Editing an antibody against a bacterial dodecin domain-containing protein

The target is a dodecin domain-containing protein from bacteria: MVEKTIDLIGSSSTSIEDAVSLAVARAAVTISGIYHVELSDISAVVEDGLVSRWKVKIKATFPVKDRVHE

The starting antibody Fv, with each chain numbered sequentially: VH: QVQLVQSGAEVKKPGASVKVSCKASGYTFTSYSINWMRQAPGQGLEWMGWINPGSGDTTYADKFQGRVTFTLDTSISTAYMELSRLRSDDTAVYYCARDLDEDQPLIFQYWGQGTLVTVSS VL: DVVMTQSPLSLPVTLGQPASISCRSSQSAEAALGVKLLHWYLQKPGQSPQLLIYLGSRRASGVPDRFSGSGSGTDFTLKISRVEAEDVGVYYCMQIGPGSATFGQGTKLEIK

Here is the predicted structure of the unmutated complex.
């Protein structure tokens, strides 16, 4: 099996989980078969002492056709 | 405010082409994809594809591949949909729509008013 | 090909009563981490469609909290806790995927 991994950034004013979900949703409209997601970076924008946005970087992994056997 | 204004109704004969315009305002045109849908009379909605005004990249739904072309004129913030080799079953209201956010494709927050295209012999 | 089936196709409701619309897909609408690739639109009479719910349960801006979405896998539900006159129209679910979007056939909600 051959796999490919891509990096995506999600952003949410609500939660870390929401930011991840939005990043996955963006990937899923171009890529089928995502089976693994790794959170590689989590940060927050703080305004007036409050978190205004969560930002996450994810690595999404999915299968690709084995080019050696084409 | 975000607004999409489409061109007026069209009447065409089978075999002709039609080009519908969608003029955007109230946002940075090149930051958001434009999607095209249609709705035949008394029928549901059907997605035709999208164009990214920033990159010019297009995706066409399989059903329309080879008959539809999406183009842009970024100087006037306008997207175009051209459908060729028209048939009577292409009679529909055609809509443009902008995605919810620049990173959220295929979530249609803003819609044009629709353009009726009638194909009759 | 994805096939989306809505039920009921016609939904008469008494003002102030709840309403429920079902959407079933021939293919799972779930992506990784349980993300729901399904949205709901309302087309009021004579108007363009408007977004109600996206990613299964998230309300679009300006949508009242009496609208809620739920579901998983192939089965999704839109609920209106108390129907108002302005809710009349045709409701569409839509599933998205790689290079694709597929609408359900619509559910016409009307006041009886």
């Amino acid at each position: 099996m051959v796999e490919k991994t891509i990096d995506l950034i999600g952003s949410s004013s609500t939660s870390i989980e929401d930011a991840v979900s939005l990043a996955v949703a963006r990937a899923a409209v171009t890529i089928s078969g995502i089976y693994h997601v790794e959170l590689s970076d989590i940060s927050a924008v703080v305004e007036d002492g409050l978190v205004s946005r969560w930002k996450v970087k994810i690595k999404a992994t999915f299968p690709v056709k084995d080019r050696v056997h084409e | 405010q975000v607004q999409l204004v489409q061109s007026g109704a069209e009447v065409k004969k089978p075999g002709a082409s039609v080009k519908v315009s969608c003029k955007a305002s109230g946002y940075t045109f090149t930051s958001y994809s434009i999607n095209w849908m249609r709705q035949a009379p008394g029928q549901g909605l059907e997605w035709m594809g999208w164009i990214n005004p920033g990159s010019g990249d297009t995706t066409y739904a399989d059903k329309f591949q080879g008959r539809v072309t999406f183009t842009l004129d970024t100087s006037i913030s306008t997207a175009y949909m051209e459908l060729s080799r028209l048939r009577s079953d292409d009679t529909a209201v055609y809509y443009c729509a902008r995605d919810l956010d620049e990173d959220q494709p295929l979530i249609f927050q803003y819609w044009g008013q629709g353009t009726l295209v009638t194909v009759s012999s | 090909d994805v096939v989306m089936t809505q039920s009921p196709l016609s939904l008469p409701v008494t003002l102030g009563q709840p309403a429920s619309i079902s959407c079933r897909s021939s293919q799972s609408a779930e992506a990784a981490l349980g993300v729901k690739l399904l949205h709901w639109y309302l087309q009021k009479p004579g108007q363009s469609p408007q977004l109600l719910i996206y990613l299964g349960s998230r309300r679009a801006s300006g949508v009242p909290d009496r609208f809620s979405g739920s579901g998983s896998g192939t089965d999704f539900t839109l609920k209106i806790s108390r129907v108002e006159a302005e809710d009349v129209g045709v409701y569409y679910c839509m599933q998205i995927g790689p290079g694709s979007a597929t609408f359900g056939q619509g559910t016409k909600l009307e006041i009886k």

Every binding outcome here is judged from the interface of a predicted structure, so structures and outcomes alike are computed, not measured.

Heavy-chain Leu106, in CDR-H3, rests against target Val29. What does Leu106→Glu do?

Result: Predicted binding is about the same, so the starting design remains the template, the best design so far and the basis for the next mutant. Glu106 only grazes Val29, suggesting that this hydrophobic contact contributes little.

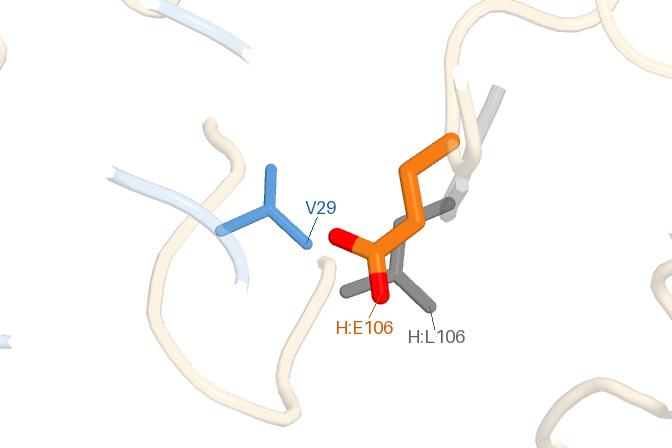
Heavy-chain Leu106→Glu, with the old side chain in gray, the new one in orange and target Val29 in blue. Only one of the repeated predictions is pictured each time, with dashes for its possible hydrogen bonds; the text goes by what most predictions agree on, which may be fewer bonds.

Light-chain Gly97, in CDR-L3, brushes target Ala28 and Val29. How does Gly97→Asp fare?

Result: The mutant is expected to bind about as well as the template, which stays. Asp97 makes only faint contact with Val29 and seems to find no partner for its charge.

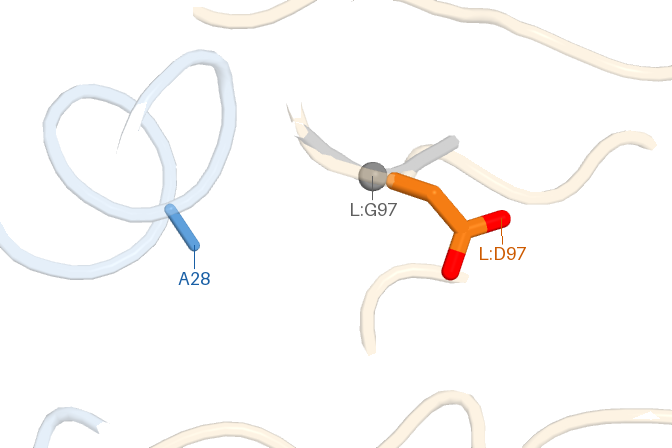
Light-chain Gly97→Asp beside target Ala28.

Light-chain Ala32, in CDR-L1, sits against target Ile34. What if Ala32→Asp is combined with light-chain Gly97→Phe, at the edge of target Ala28 and Val29?

Result: This mutant is a poorer predicted binder and is set aside. Its placement on the target is too uncertain to reveal contacts. A charge beside Ile34 or the bulky new ring could be responsible, but the two edits cannot be separated.

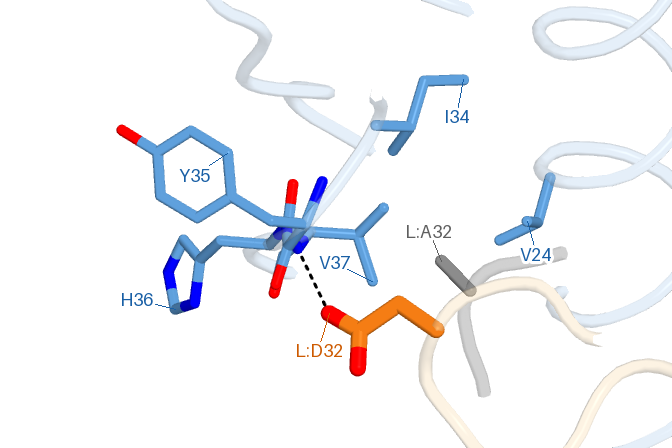
Light-chain Ala32→Asp with target Val24, Ile34, Tyr35, His36 and Val37.

Heavy-chain Gln104, in CDR-H3, lies against target Leu22. What follows from Gln104→Lys?

Result: The antibody is predicted to bind more weakly, and the template keeps glutamine. No reliable bound arrangement emerges, though a positive charge may be unwelcome in a loop so close to target Arg26.

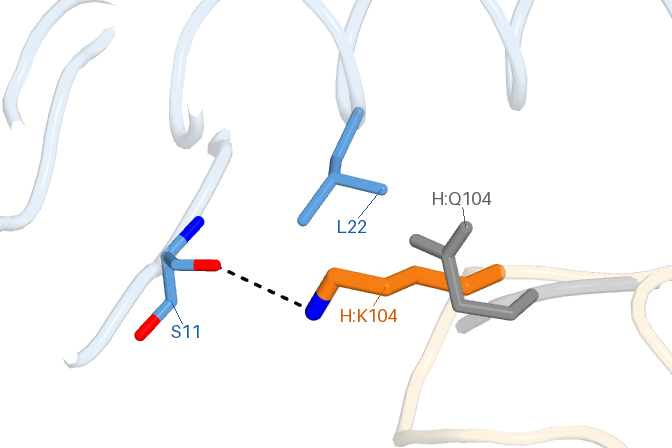
Heavy-chain Gln104→Lys near target Ser11 and Leu22.

Light-chain Leu37, in CDR-L1, covers Ala25 and Ala28 on the target's helix. What happens with Leu37→Lys?

Result: The edit is predicted to destabilize the complex greatly and is dropped. The mutant cannot be placed with confidence. The two alanines offer a nonpolar surface, where burying a charge would probably be costly.

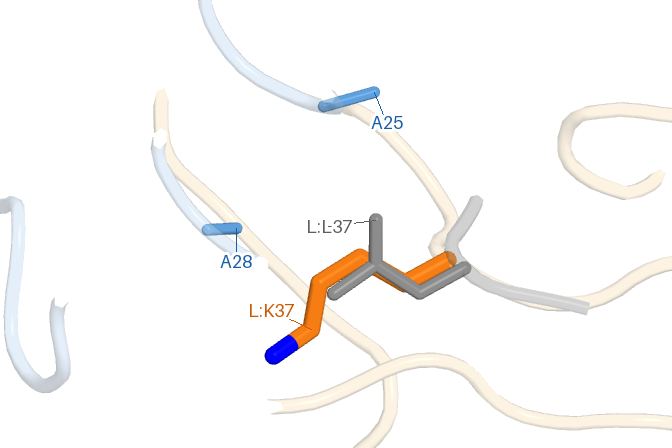
Light-chain Leu37→Lys with target Ala25 and Ala28.

Light-chain Tyr54, a framework residue, has no consistent contact with the target. What does Tyr54→Arg do?

Result: This mutant is predicted to bind more tightly and becomes the template. Arg54 forms a salt bridge with target Asp18. Its long, positively charged side chain likely supplies an attraction that neutral tyrosine cannot.

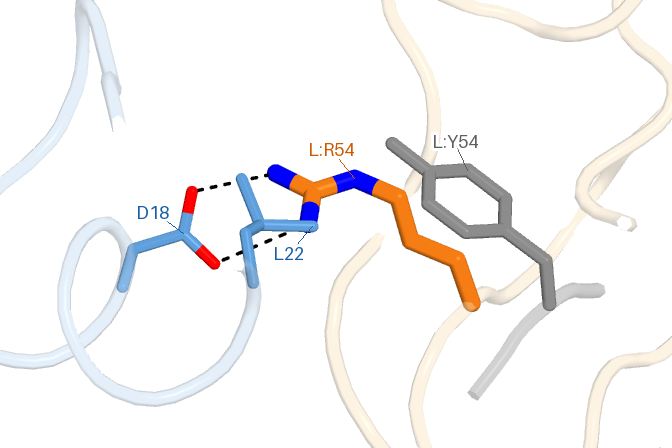
Light-chain Tyr54→Arg near target Asp18 and Leu22.

Light-chain Gly97 still only skims target Ala28 and Val29. What about adding a methyl group with Gly97→Ala?

Result: Expected binding hardly changes, and the edit is not kept. Ala97 touches the same residues just as lightly. Light-chain Ala32 and Pro98 pick up contacts with target Ile34 and Thr30, respectively, without evident benefit.

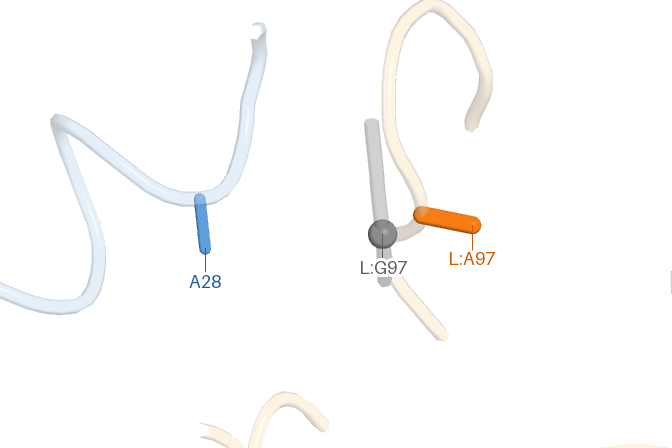
Light-chain Gly97→Ala beside target Ala28.

Light-chain Leu55, in CDR-L2, presses against target Ser21 and Leu22. How does Leu55→Ser fare?

Result: A much weaker binder is expected, so leucine stays. The modelled complex is too uncertain to interpret, but small, polar serine probably cannot replace leucine's hydrophobic cover over the helix.

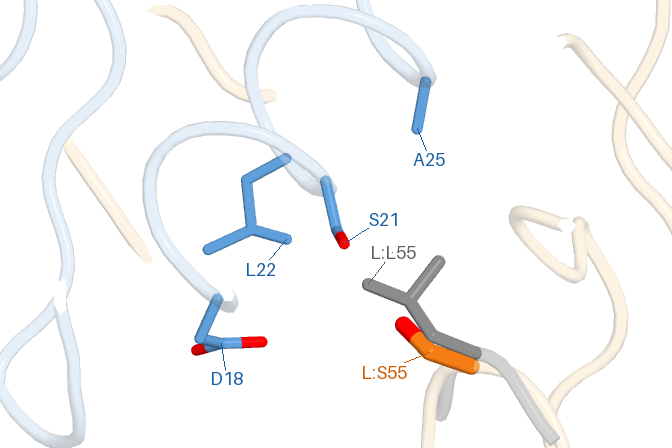
Light-chain Leu55→Ser with target Asp18, Ser21, Leu22 and Ala25.

Heavy-chain Asp103, in CDR-H3, leans on target Arg26, while light-chain Gly97 grazes target Ala28 and Val29. What do Asp103→Asn and Gly97→Met do together?

Result: The pair is predicted to stabilize the complex, and both edits enter the template. Asn103 stays against Arg26, hydrogen-bonds to it through its own backbone, and also bonds to the target backbone at Ile9 and Leu22. Met97 remains at the fringe.

The surrounding contacts shift too. Heavy-chain Asp101 gains a hydrogen bond to target Ser11, and heavy-chain Pro105 leaves target Arg26 and Val29 to replace heavy-chain Gln104 on target Leu22. Light-chain Pro98 meets target Thr30. Asparagine can donate hydrogen bonds where aspartate cannot, a plausible explanation, although neither edit is tested alone.

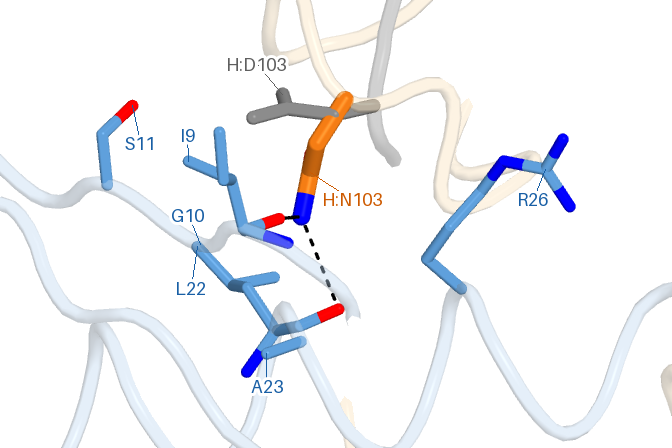
Heavy-chain Asp103→Asn among target Ile9, Ser11, Leu22 and Arg26.

Heavy-chain Pro105, in CDR-H3, now rests on target Leu22. What comes of Pro105→Ala?

Result: The mutant is a better predicted binder and takes over as the template. Ala105 settles against target Ala25 and Arg26. Heavy-chain Glu102 now lies against target Ser11, hydrogen-bonds to it in place of heavy-chain Asp101, and forms a salt bridge with target Arg53. Heavy-chain Asn103 gives up its bonds to target Ile9 and Arg26. Removing proline's ring may free the loop to fit the target's strands better.

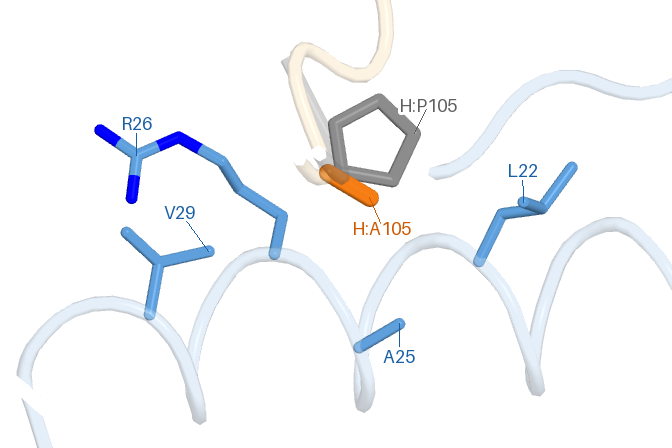
Heavy-chain Pro105→Ala with target Leu22, Ala25, Arg26 and Val29.

Light-chain Ala31, in CDR-L1, just reaches target Val24 and Ala28. What is the effect of Ala31→Val?

Result: Predicted binding is essentially unchanged, and the template stands. Val31 makes firmer contact with Ala28, but light-chain Leu37 loses its own contact there, so the two effects may cancel.

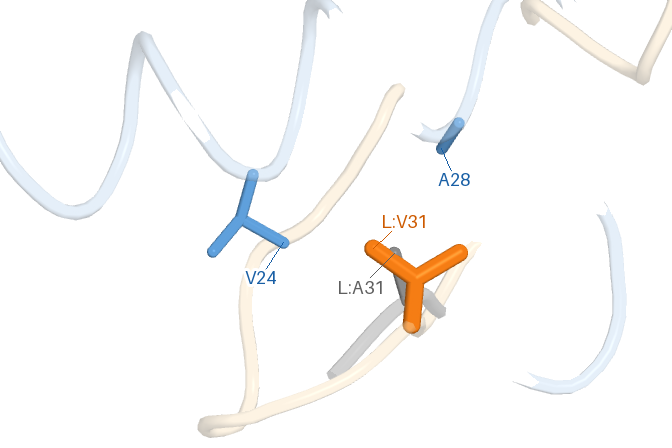
Light-chain Ala31→Val near target Val24 and Ala28.

Heavy-chain Asn103 now hydrogen-bonds to the backbone of target Ser11 and lies against target Leu22. What does Asn103→Ser do?

Result: The mutant is expected to be a weaker binder and is not adopted. Ser103 keeps both interactions, so its own contacts do not explain the result. However, heavy-chain Glu102 loses its bonds to target Ser11 and Arg53, and light-chain Leu55 leaves target Leu22. The shorter side chain may seat the loop differently.

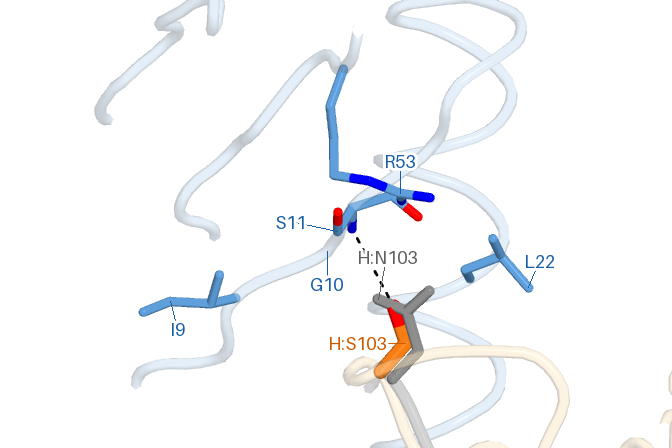
Heavy-chain Asn103→Ser with target Ser11, Leu22 and Arg53.

Heavy-chain Asn103 engages target Ser11 and Leu22, and the backbone of its neighbor Gln104 hydrogen-bonds to target Arg26. What happens with Asn103→Leu plus Gln104→Glu?

Result: Together they are predicted to destabilize the complex, and neither is kept. Leu103 rests on Arg26, while Glu104 only brushes target Arg26 and Val29. Heavy-chain Glu102 loses target Ser11 and Arg53, though light-chain Leu55 gains contact with target Ser21. Leucine's side chain cannot hydrogen-bond to the strand, which may release the loop, but Glu104 could also contribute.

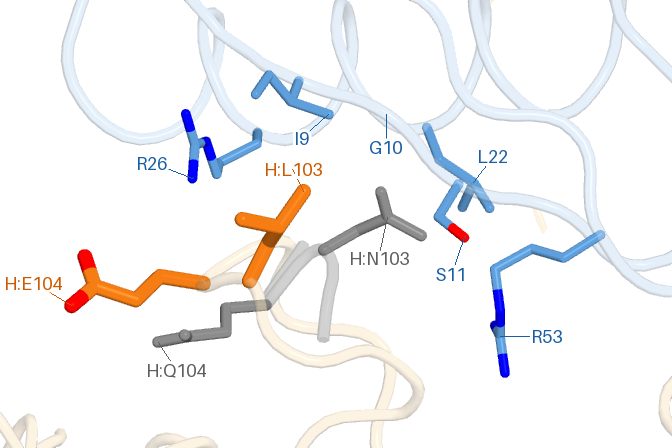
Heavy-chain Asn103→Leu and Gln104→Glu among target Ser11, Leu22, Arg26 and Arg53.

Light-chain Arg54 pairs with target Asp18. How does Arg54→Thr fare?

Result: This mutant is predicted to bind more weakly, so arginine stays. Thr54 makes no lasting target contact. Nearby, light-chain Arg58 settles against Asp18 but loses its salt bridge to target Glu17 and its hydrogen bond to target Ser21. Arg54 thus appears both to supply charge and to help position Arg58.

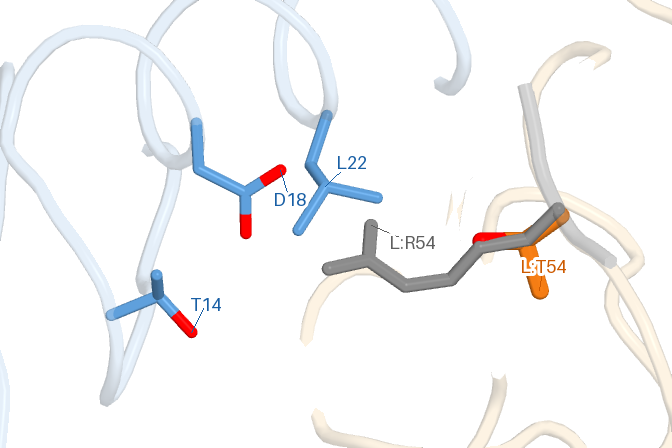
Light-chain Arg54→Thr near target Thr14, Asp18 and Leu22.

Light-chain Arg58, in CDR-L2, forms salt bridges with target Glu17 and Asp18 and hydrogen-bonds to target Ser21. What if Arg58→Tyr accompanies heavy-chain Asn103→Val, at the position contacting target Ser11 and Leu22?

Result: The mutant is a far poorer predicted binder, and the template is retained. Tyr58 merely lies against Asp18. Val103 shifts to target Arg26, touching it and bonding to it through its own backbone. Heavy-chain Glu102 again loses target Ser11 and Arg53, while light-chain Leu55 gains target Ser21. Disrupting two polar networks at once may explain the large drop, though each edit's share is unknown.

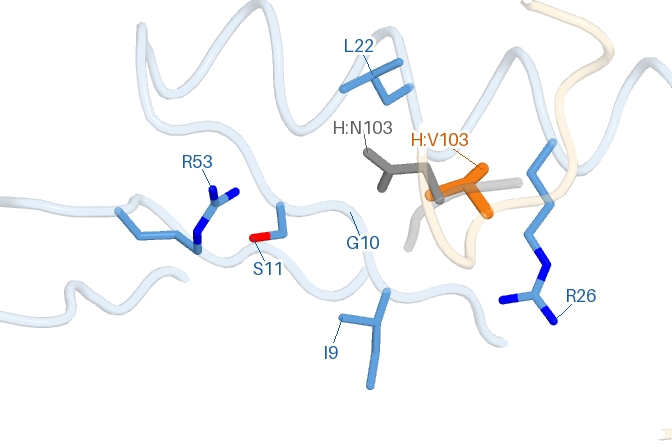
Heavy-chain Asn103→Val with target Ser11, Leu22, Arg26 and Arg53.

The best design overall carries light-chain Tyr54→Arg and Gly97→Met with heavy-chain Asp103→Asn and Pro105→Ala. It is predicted to bind far more tightly than the starting antibody, and its interface is modelled with confidence.

Its sequence: VH: QVQLVQSGAEVKKPGASVKVSCKASGYTFTSYSINWMRQAPGQGLEWMGWINPGSGDTTYADKFQGRVTFTLDTSISTAYMELSRLRSDDTAVYYCARDLDENQALIFQYWGQGTLVTVSS VL: DVVMTQSPLSLPVTLGQPASISCRSSQSAEAALGVKLLHWYLQKPGQSPQLLIRLGSRRASGVPDRFSGSGSGTDFTLKISRVEAEDVGVYYCMQIMPGSATFGQGTKLEIK

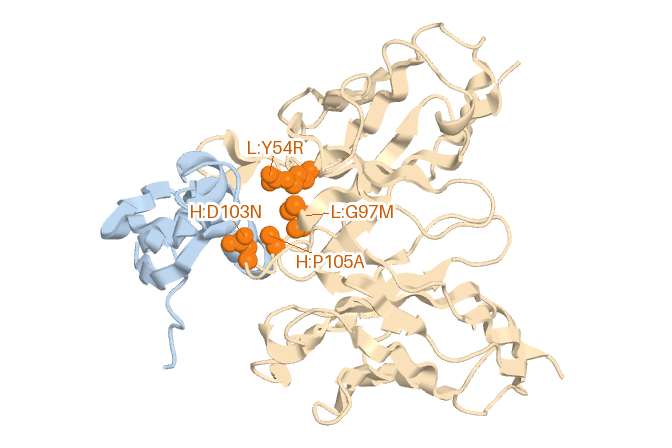
The whole final complex, with the target in pale blue, the antibody in pale orange and the side chains that differ from the start as orange spheres.

What does this target want from a binder? The predictions favor nonpolar cover along its helix: light-chain Leu37 over target Ala25 and Ala28, and light-chain Leu55 over target Leu22. At the helix's acidic end, Glu17 and Asp18, they favor arginine at light-chain position 54 and probably at 58.

In heavy-chain CDR-H3, they favor alanine over proline at 105 and asparagine at 103, an arrangement that appears to let heavy-chain Glu102 reach target Ser11 and Arg53. Heavy-chain position 106 and light-chain positions 31 and 97 tolerate the single edits tried there.

The predictions argue against lysine at light-chain 37 or heavy-chain 104, serine at light-chain 55, removing positive charge opposite target Asp18, and replacing heavy-chain Asn103 in ways that loosen the loop's hold on the target's strands.